Changing an antibody against a Burkholderia metal ABC transporter ATPase

An arginine projected from a beta strand of the target, a metal ABC transporter ATPase from Burkholderia, and met all three heavy-chain binding loops (CDRs) of the starting antibody Fv. The structures here were computed rather than measured, so read every effect on binding as a prediction.

Target sequence, possibly a single domain: MGIWMQIAYFGFAGSTQLEAEASIHLMSLEQFSTHLAGCHLAIEAMDASTRQPRYDVRLDLIMRNGEFRPVPHMTGADPMDALERAFDLAERQLATTAGTGTHENRR

Starting antibody: VH: EVQLQQSGAELVRPGALVKLSCKASGFNLARYYIHWVKQRPEQGLEWIGRILQVWGHIIYDPKFQGKASITADTSSNTAYLQLSSLTSEDTAVYYCARDDPSSYGYTMKYWGQGTSVTVSS VL: DIQMTQSPASLSVSVGETVTITCRASENIDDYLAWYQQKQGKSPQLLVYAADELADGVPSRFSGSGSGTQYSLKINSLQSEDFGNYYCQHGGSDGPLTFGGGTKLEIK

Predicted structure:
Amino acid sequence: MGIWMQIAYFGFAGSTQLEAEASIHLMSLEQFSTHLAGCHLAIEAMDASTRQPRYDVRLDLIMRNGEFRPVPHMTGADPMDALERAFDLAERQLATTAGTGTHENRR
Amino acid sequence: EVQLQQSGAELVRPGALVKLSCKASGFNLARYYIHWVKQRPEQGLEWIGRILQVWGHIIYDPKFQGKASITADTSSNTAYLQLSSLTSEDTAVYYCARDDPSSYGYTMKYWGQGTSVTVSS
Amino acid sequence: DIQMTQSPASLSVSVGETVTITCRASENIDDYLAWYQQKQGKSPQLLVYAADELADGVPSRFSGSGSGTQYSLKINSLQSEDFGNYYCQHGGSDGPLTFGGGTKLEIK
């Protein structure tokens, strides 16, 4: 069973490349599909009036029991990199929750 | 700078309705959880609920369902708390607060100054 | 709903003493635990998140600890500005968040 995703953009129109990259990262979460139903991805272009806008990525995980689990926001000048870091953190959170939910090795 | 500016004090009668506002500056309100917290005189903190406007995600503490209604208006960057059927138990200071996106879990780093609501007969 | 039982309800202590405030959750909350300080007439301020992480600007005399269902806030060498109310808060689920009942810390 697949994991669904909804994307919202703030301050810019997004791109097909950005959506394709998000879909690739979503595939890395398929191993958690027994617990994870989907995610909400909200991306904002900050300081759009400057020559080097920064992007902020908010990722919320939607568990099959209906629980929302926020992932700390990731920011950066490259939205692809910020997106990757958000999904990497989500994967770590999901791996911890799938186990005993301990905080050992948390740092 | 992240700031939350709350509306002024309210003196209201039992059975009435009040709508409190929490205007955000320095961030896009739609992308962050905005929480509402109640504190009765000389009492502790009670969480009322939260809203994440971009996804329409609204959660209430069960004891406030039917009493409280949380909304947000993205065009004015303002969150609202509406309290209905007011009684003396609703006399309190009401805070809005924003989550801290760099922290672990639902924590409330940025707080408004509070709005005092007094329900008197 | 997760219940947070905070103790003691009040303490009367002197400057320079060490204080420990405890918070017990009704079930495992996986370190999704925050501590707040509220001084008279002011909004709460975040002290600790994730059970043991100090918020920016919080003096190192504050420390959080615990895991599972048992958590503590410790204040070493109390200062006069530390008197006020302290609250723990569970914040790790999509359901209702819960505050502890509070601890009033008074100067004696």
């Amino acid at each position: 069973m697949g994991i669904w995703m909804q994307i919202a953009y703030f301050g810019f129109a997004g791109s097909t490349q950005l959506e394709a990259e998000a879909s690739i990262h979503l595939m890395s979460l398929e191993q958690f599909s027994t617990h994870l139903a989907g995610c909400h991805l909200a991306i904002e272009a900050m300081d759009a009036s400057t020559r080097q806008p920064r992007y902020d990525v908010r990722l919320d995980l939607i568990m099959r029991n209906g629980e929302f689990r926020p992932v700390p926001h990731m920011t950066g000048a490259d939205p692809m990199d910020a997106l990757e870091r958000a999904f990497d953190l989500a994967e770590r959170q999901l791996a911890t929750t799938a186990g005993t939910g301990t905080h050992e090795n948390r740092r | 700078e992240v700031q939350l500016q709350q509306s002024g004090a309210e003196l209201v009668r039992p059975g009435a309705l009040v709508k409190l506002s929490c205007k955000a500056s320095g961030f896009n309100l739609a992308r962050y959880y905005i929480h509402w917290v109640k504190q009765r005189p000389e009492q502790g903190l009670e969480w009322i609920g939260r809203i994440l406007q971009v996804w329409g995600h609204i959660i209430y503490d069960p004891k406030f369902q039917g009493k409280a209604s949380i909304t947000a208006d993205t065009s004015s960057n303002t969150a609202y708390l509406q309290l209905s059927s007011l009684t003396s138990e609703d006399t309190a200071v009401y805070y809005c607060a924003r989550d801290d996106p760099s922290s672990y879990g639902y924590t409330m780093k940025y707080w408004g100054q509070g709005t005092s609501v007094t329900v008197s007969s | 709903d997760i219940q947070m039982t905070q103790s003691p309800a009040s303490l009367s202590v002197s400057v320079g003493e060490t204080v420990t405030i405890t918070c017990r959750a009704s079930e495992n909350i996986d370190d999704y635990l925050a501590w707040y300080q509220q001084k008279q007439g002011k909004s709460p301020q975040l002290l600790v998140y994730a059970a043991d992480e100090l918020a920016d600007g919080v003096p190192s005399r504050f420390s959080g600890s615990g895991s599972g269902t048992q958590y503590s806030l410790k204040i070493n060498s109390l200062q006069s500005e530390d008197f006020g109310n302290y609250y723990c808060q569970h914040g790790g689920s999509d359901g209702p968040l819960t505050f502890g009942g509070g601890t009033k810390l008074e100067i004696k």

Numbering runs sequentially along each chain and follows no antibody scheme. That arginine, target R58, lay against heavy-chain Y33 and L52 and formed a salt bridge with heavy-chain D99. Nearby, CDR-H1 and CDR-H2 covered strands bearing target F10, H40 and F68, while CDR-H3 and the light chain reached target R106 in a loop. The starting antibody served as the current lead until a variant surpassed it.

Trial 1 changed heavy-chain H to W at position 57, and binding was predicted to be far poorer. This CDR-H2 histidine had rested against target F68, whereas the tryptophan variant could not be placed reliably. The larger ring may have been too bulky for the space.

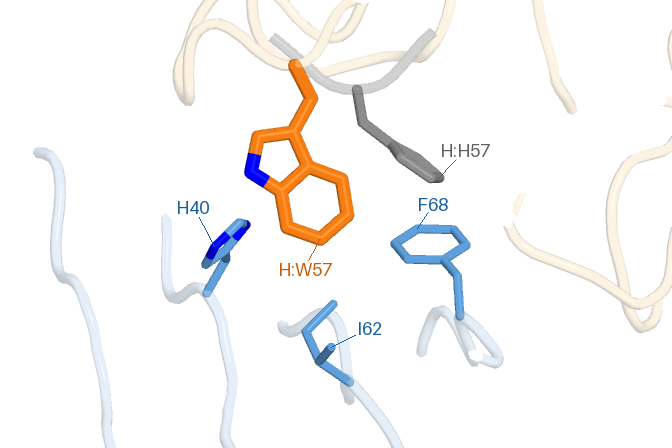
Heavy-chain H to W at position 57, with the old side chain gray, the new one orange, and target H40, I62 and F68 blue. Here and below, any dashes link polar atoms that lie close in one sampled model; the description keeps to bonds found in a majority of the models.

Trial 2 combined heavy-chain H to M at position 57 with light-chain A to Q at position 50, and came out behind the current lead in the prediction. The histidine had met target F68, and the alanine's backbone had hydrogen-bonded to target R106. No dependable arrangement emerged for the variant, and neither change could be blamed alone.

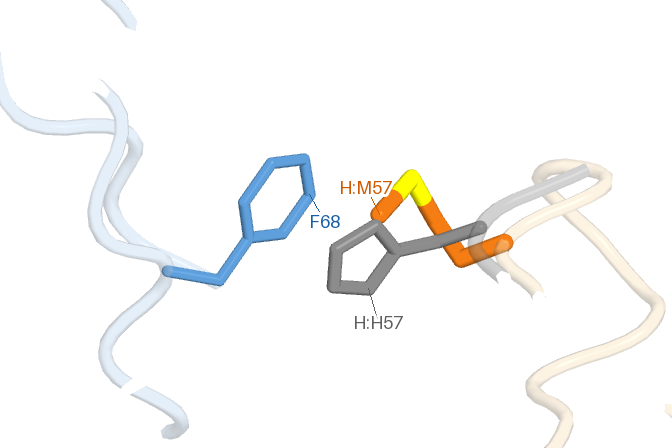
Heavy-chain H to M at position 57, beside target F68.

Trial 3 changed heavy-chain Y to D at position 104 and light-chain S to Q at position 93, which raised predicted affinity over the current lead. The tyrosine had leaned on target R106, and the aspartate formed a salt bridge with it. The serine had grazed target E67, while the glutamine brushed target F68, R69 and P70. Heavy-chain Y106 lost a hydrogen bond to the target F68 backbone. Charge pairing was a plausible source of the gain, though it was not isolated. Both changes were carried forward.

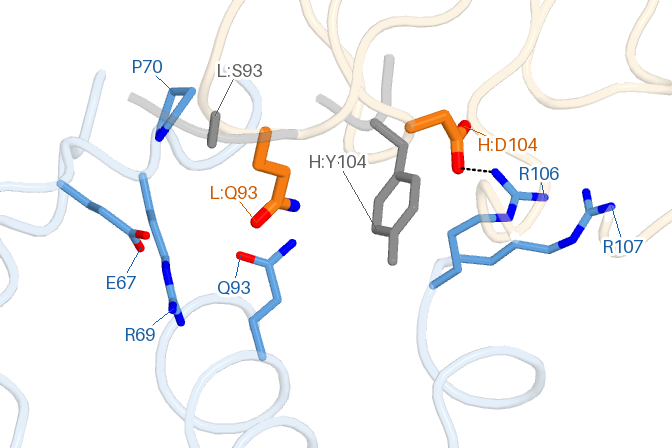
Heavy-chain Y to D at position 104 and light-chain S to Q at position 93, with target E67, R69, P70 and R106.

Trial 4 paired heavy-chain N to A at position 28 with light-chain Y to H at position 32, and the antibody was expected to bind far worse. The asparagine had touched target F10 and the tyrosine target R106. Both replacements were smaller and may have removed useful packing, but the variant's structure was too uncertain to show this.

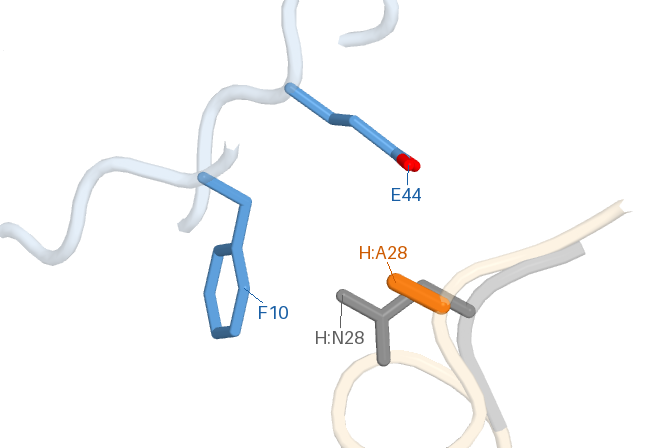
Heavy-chain N to A at position 28, near target F10 and E44.

Trial 5 changed heavy-chain Y to T at position 33 and light-chain D to W at position 52, which, per the model, probably impaired recognition. Threonine hydrogen-bonded to target R58 where tyrosine had packed against it. The aspartate, paired with target R107 in the current lead, gave way to a tryptophan that simply lay against that arginine. The new contacts apparently did not repay the lost ring packing, the lost salt bridge, or both.

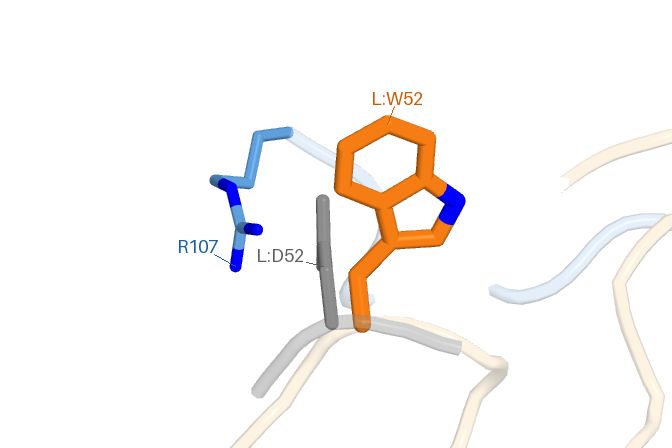
Light-chain D to W at position 52, beside target R107.

Trial 6 changed light-chain Y to Q at position 32, and its computed effect was to reduce binding. The tyrosine's packing against target R106 became a glancing contact with target H103, and light-chain D52 lost its salt bridge to target R107. The ring may therefore have helped hold this target loop in place for neighboring contacts.

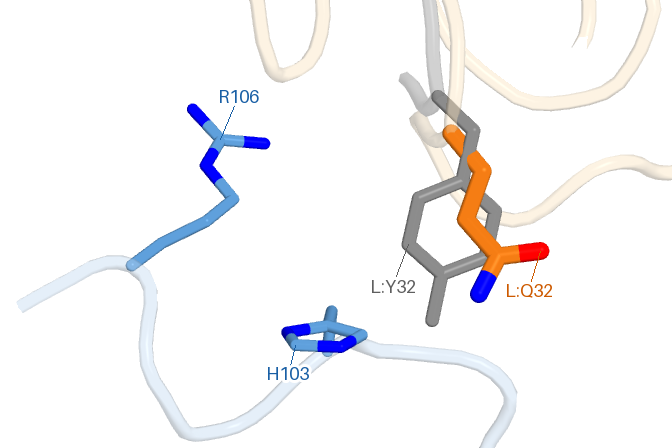
Light-chain Y to Q at position 32, with target H103 and R106.

Trial 7 changed heavy-chain R to H at position 31, and predicted binding was much poorer. This CDR-H1 arginine had packed against target F10 and E44, formed salt bridges with target E44 and D56, and hydrogen-bonded to the target backbone at A42 and D56. The histidine variant found no convincing placement, perhaps because a short, rigid ring could not follow the arginine's path across the strands.

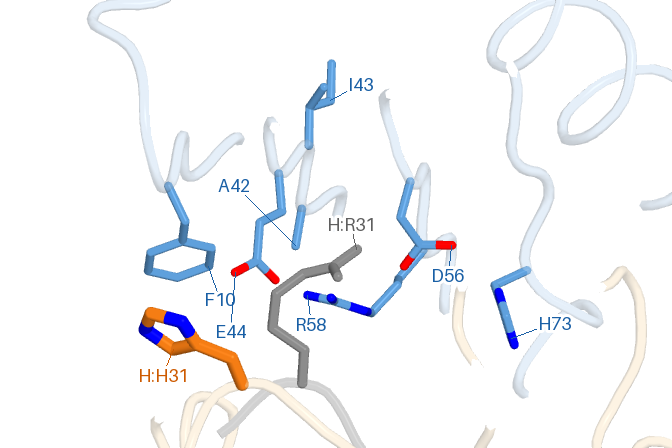
Heavy-chain R to H at position 31, among target F10, A42, E44 and D56.

Trial 8 changed heavy-chain H to F at position 57, and was predicted to fall far behind the current lead. An aromatic partner for target F68 was chemically reasonable, yet the complex again became uncertain. Together with tryptophan and methionine, this suggested that histidine's compact, polar ring offered something that hydrophobic replacements lacked.

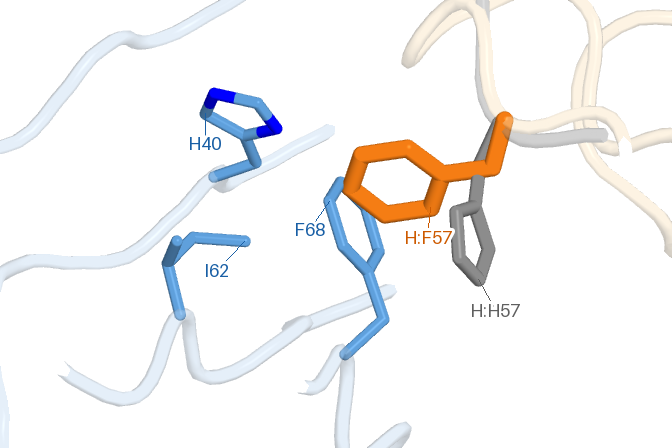
Heavy-chain H to F at position 57, laid onto the earlier design's pose, with target H40, I62 and F68.

Trial 9 changed heavy-chain W to L at position 55 and light-chain D to M at position 94, lowering modelled affinity relative to the current lead. Tryptophan had spanned target Q6, I7, A8 and H40, whereas leucine met target A42. The aspartate had sat close to the like-charged target E67. Methionine instead lay among target L61, R69, P70, V71, Q93 and L94, its backbone hydrogen-bonding to that glutamine. The antibody had docked differently, however, so these contacts were not simply additions to the old interface.

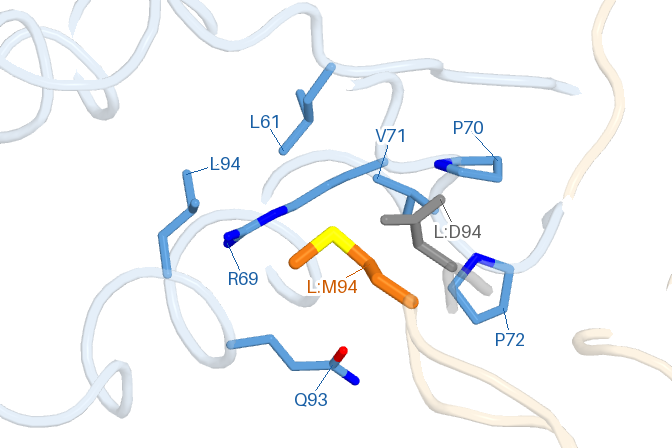
Light-chain D to M at position 94, with the old binder laid onto the new pose near target L61, R69, V71, Q93 and L94.

Trial 10 changed heavy-chain W to K at position 55, and the antibody was predicted to bind much worse. No trustworthy binding arrangement remained. Like leucine, lysine lacks the broad, flat face that had covered the target patch around A8 and H40, which suggested that this surface needed a large ring.

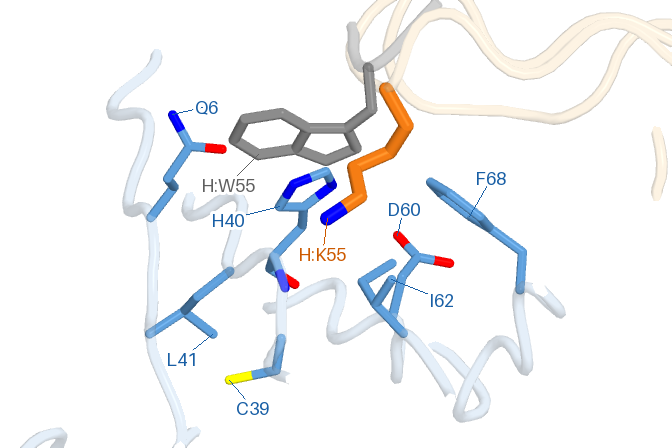
Heavy-chain W to K at position 55, laid onto the earlier design's pose, with target Q6, H40, D60 and F68.

Trial 11 made two light-chain changes, Y to I at position 32 and A to L at position 50, which in the model probably impaired recognition severely. Isoleucine met target H103 instead of R106. Leucine packed against target R106, but the backbone hydrogen bond made by alanine was gone. As in trial 6, light-chain D52 lost its salt bridge to target R107, again hinting at a supporting role for the tyrosine, although the leucine may have added to the cost.

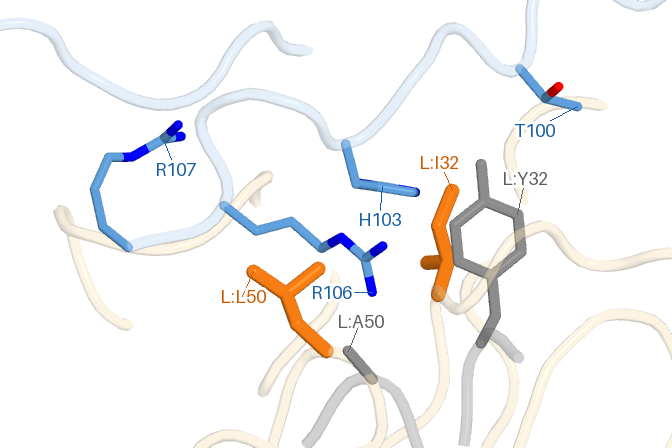
Light-chain Y to I at position 32 and A to L at position 50, with target H103, R106 and R107.

Trial 12 changed heavy-chain D to T at position 104 and light-chain D to I at position 94, with the predicted effect of reducing binding. Threonine gave up the salt bridge to target R106 and made no lasting contact. Isoleucine stayed against target E67 without the charge repulsion, and heavy-chain Y106 regained its hydrogen bond to target F68. A loss despite those apparent benefits supported the value of the salt bridge, without proving it.

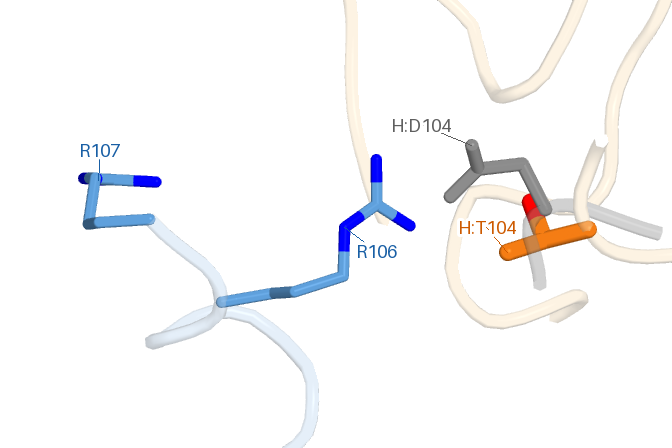
Heavy-chain D to T at position 104, near target R106 and R107.

Trial 13 made two heavy-chain changes, Y to N at position 32 and V to T at position 54, and binding was expected to be far poorer. Tyrosine had lain against target H73 and valine against target F10. The variant could not be positioned with confidence. More polar side chains may have suited these ring contacts badly, but their separate effects were unknown.

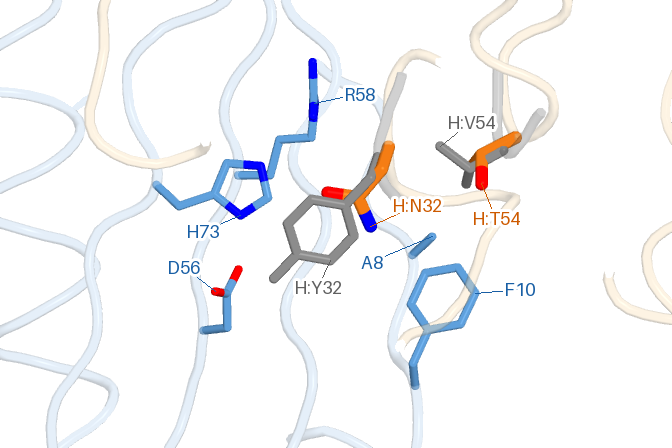
Heavy-chain Y to N at position 32 and V to T at position 54, with target F10, D56, R58 and H73.

Trial 14 changed heavy-chain G to D at position 56 and heavy-chain S to D at position 103, and was computed to come out ahead of the current lead. Position 56 had no stable target contact before or after. At 103, fleeting contacts with target P72, Q93 and R106 gave way to packing against target L89, while heavy-chain R31 gained packing against target A42. Extra negative charge may have suited this arginine-rich site, but the contacts did not clearly explain the gain. Both changes were kept.

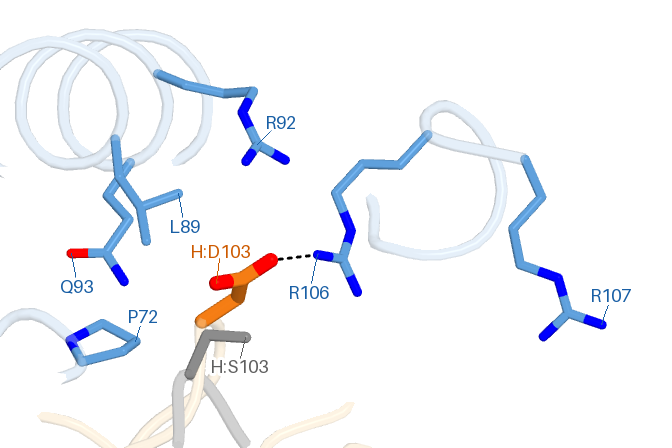
Heavy-chain S to D at position 103, among target P72, L89, R92, Q93 and R106.

Trial 15 changed heavy-chain Y to F at position 32 and heavy-chain P to L at position 101, sharply lowering predicted affinity from that of the current lead. Phenylalanine still touched target H73 but, lacking a hydroxyl, lost the hydrogen bond to it. Leucine kept proline's contact with target P70 and exchanged target H73 for P72. Both changes thus gave up an interaction with target H73, and a new bond to it from the heavy-chain R31 backbone apparently did not compensate.

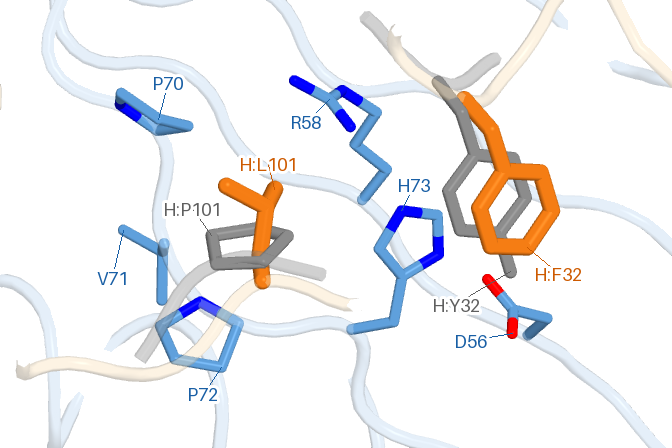
Heavy-chain P to L at position 101 and Y to F at position 32, with target P70, P72 and H73.

Trial 16 changed only heavy-chain P to Y at position 101, and the modelled antibody bound worse. Tyrosine lay along target P70, V71 and P72 but, like leucine, lost target H73. Proline's small ring restricts the backbone and may have held CDR-H3 in a shape that matched this stretch.

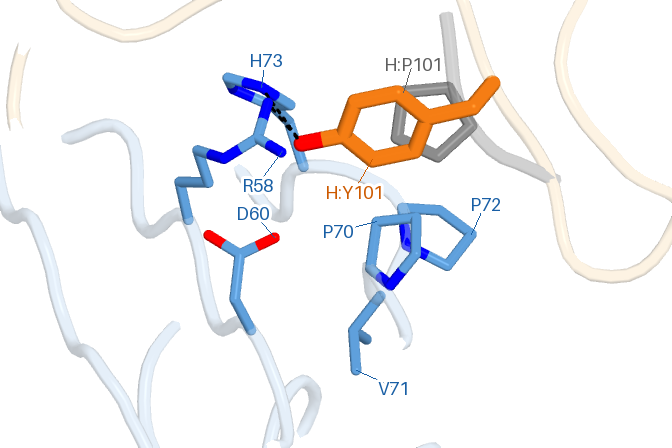
Heavy-chain P to Y at position 101, along target P70, V71, P72 and H73.

Trial 17 changed heavy-chain R to M at position 31, which, per the model, probably enhanced recognition. The salt bridges and side-chain hydrogen bonds disappeared, yet methionine kept the packing against target F10, A42, E44 and D56 and the backbone hydrogen bond to target R58. It added packing and a backbone hydrogen bond to target H73. Heavy-chain N28 also reached target E44, and heavy-chain Y32 hydrogen-bonded to target D56. Set beside the histidine result, this suggested that a long, flexible shape mattered more than positive charge. The change joined the current lead.

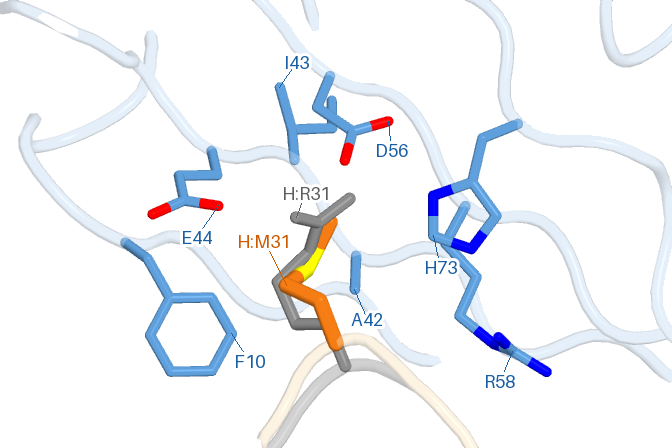
Heavy-chain R to M at position 31, among target F10, A42, E44, D56, R58 and H73.

Trial 18 changed heavy-chain D to Y at position 103, which did essentially nothing to predicted binding. Tyrosine left target L89 and only skimmed target P72 and R106, while heavy-chain P101 lost its contact with target P70. The aspartate thus seemed dispensable, a caution against crediting it alone for trial 14. The current lead was retained.

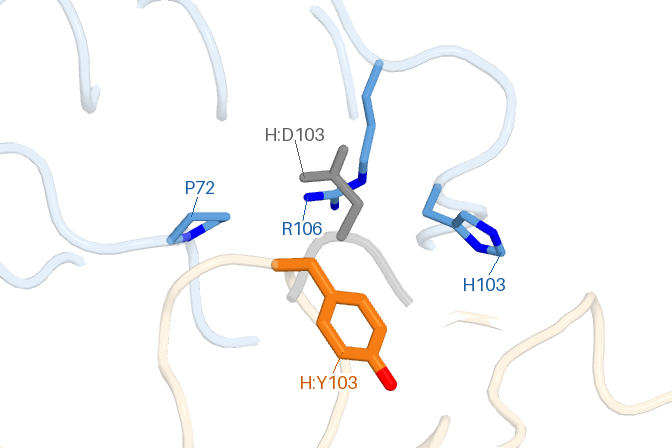
Heavy-chain D to Y at position 103, with the old binder laid onto the new pose near target P72, H103 and R106.

The best design overall came from trial 17. It carried heavy-chain M31, D56, D103 and D104 and light-chain Q93, had a confidently modelled interface, and was predicted to bind far better than the starting antibody.

Final antibody: VH: EVQLQQSGAELVRPGALVKLSCKASGFNLAMYYIHWVKQRPEQGLEWIGRILQVWDHIIYDPKFQGKASITADTSSNTAYLQLSSLTSEDTAVYYCARDDPSDDGYTMKYWGQGTSVTVSS VL: DIQMTQSPASLSVSVGETVTITCRASENIDDYLAWYQQKQGKSPQLLVYAADELADGVPSRFSGSGSGTQYSLKINSLQSEDFGNYYCQHGGQDGPLTFGGGTKLEIK

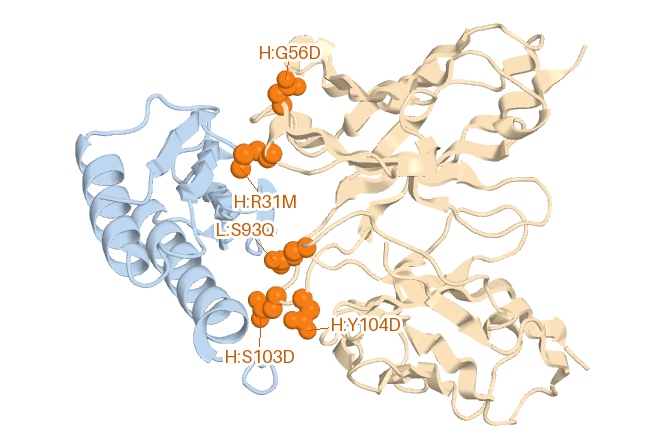
The whole final complex, with the target pale blue, the antibody pale orange, and side chains that differ from the start as orange spheres.

On the target's strands, the predictions favored close packing by the heavy chain: a long, flexible methionine at 31 across target F10, A42, E44 and D56, a broad tryptophan at 55 over target A8 and H40, and histidine at 57 against target F68. They also favored heavy-chain P101 along target P70 to H73. Evidence from paired changes supported keeping heavy-chain N28, Y32, Y33 and V54.

At the target's basic loop, the predictions favored acidic side chains, notably heavy-chain D104 facing target R106, along with tyrosine at light-chain 32. Heavy-chain 103 accepted either aspartate or tyrosine. They argued against hydrophobic substitutes at heavy-chain 57, histidine at heavy-chain 31, bulky replacements at heavy-chain 101, and removing the aromatic ring at heavy-chain 55 or light-chain 32.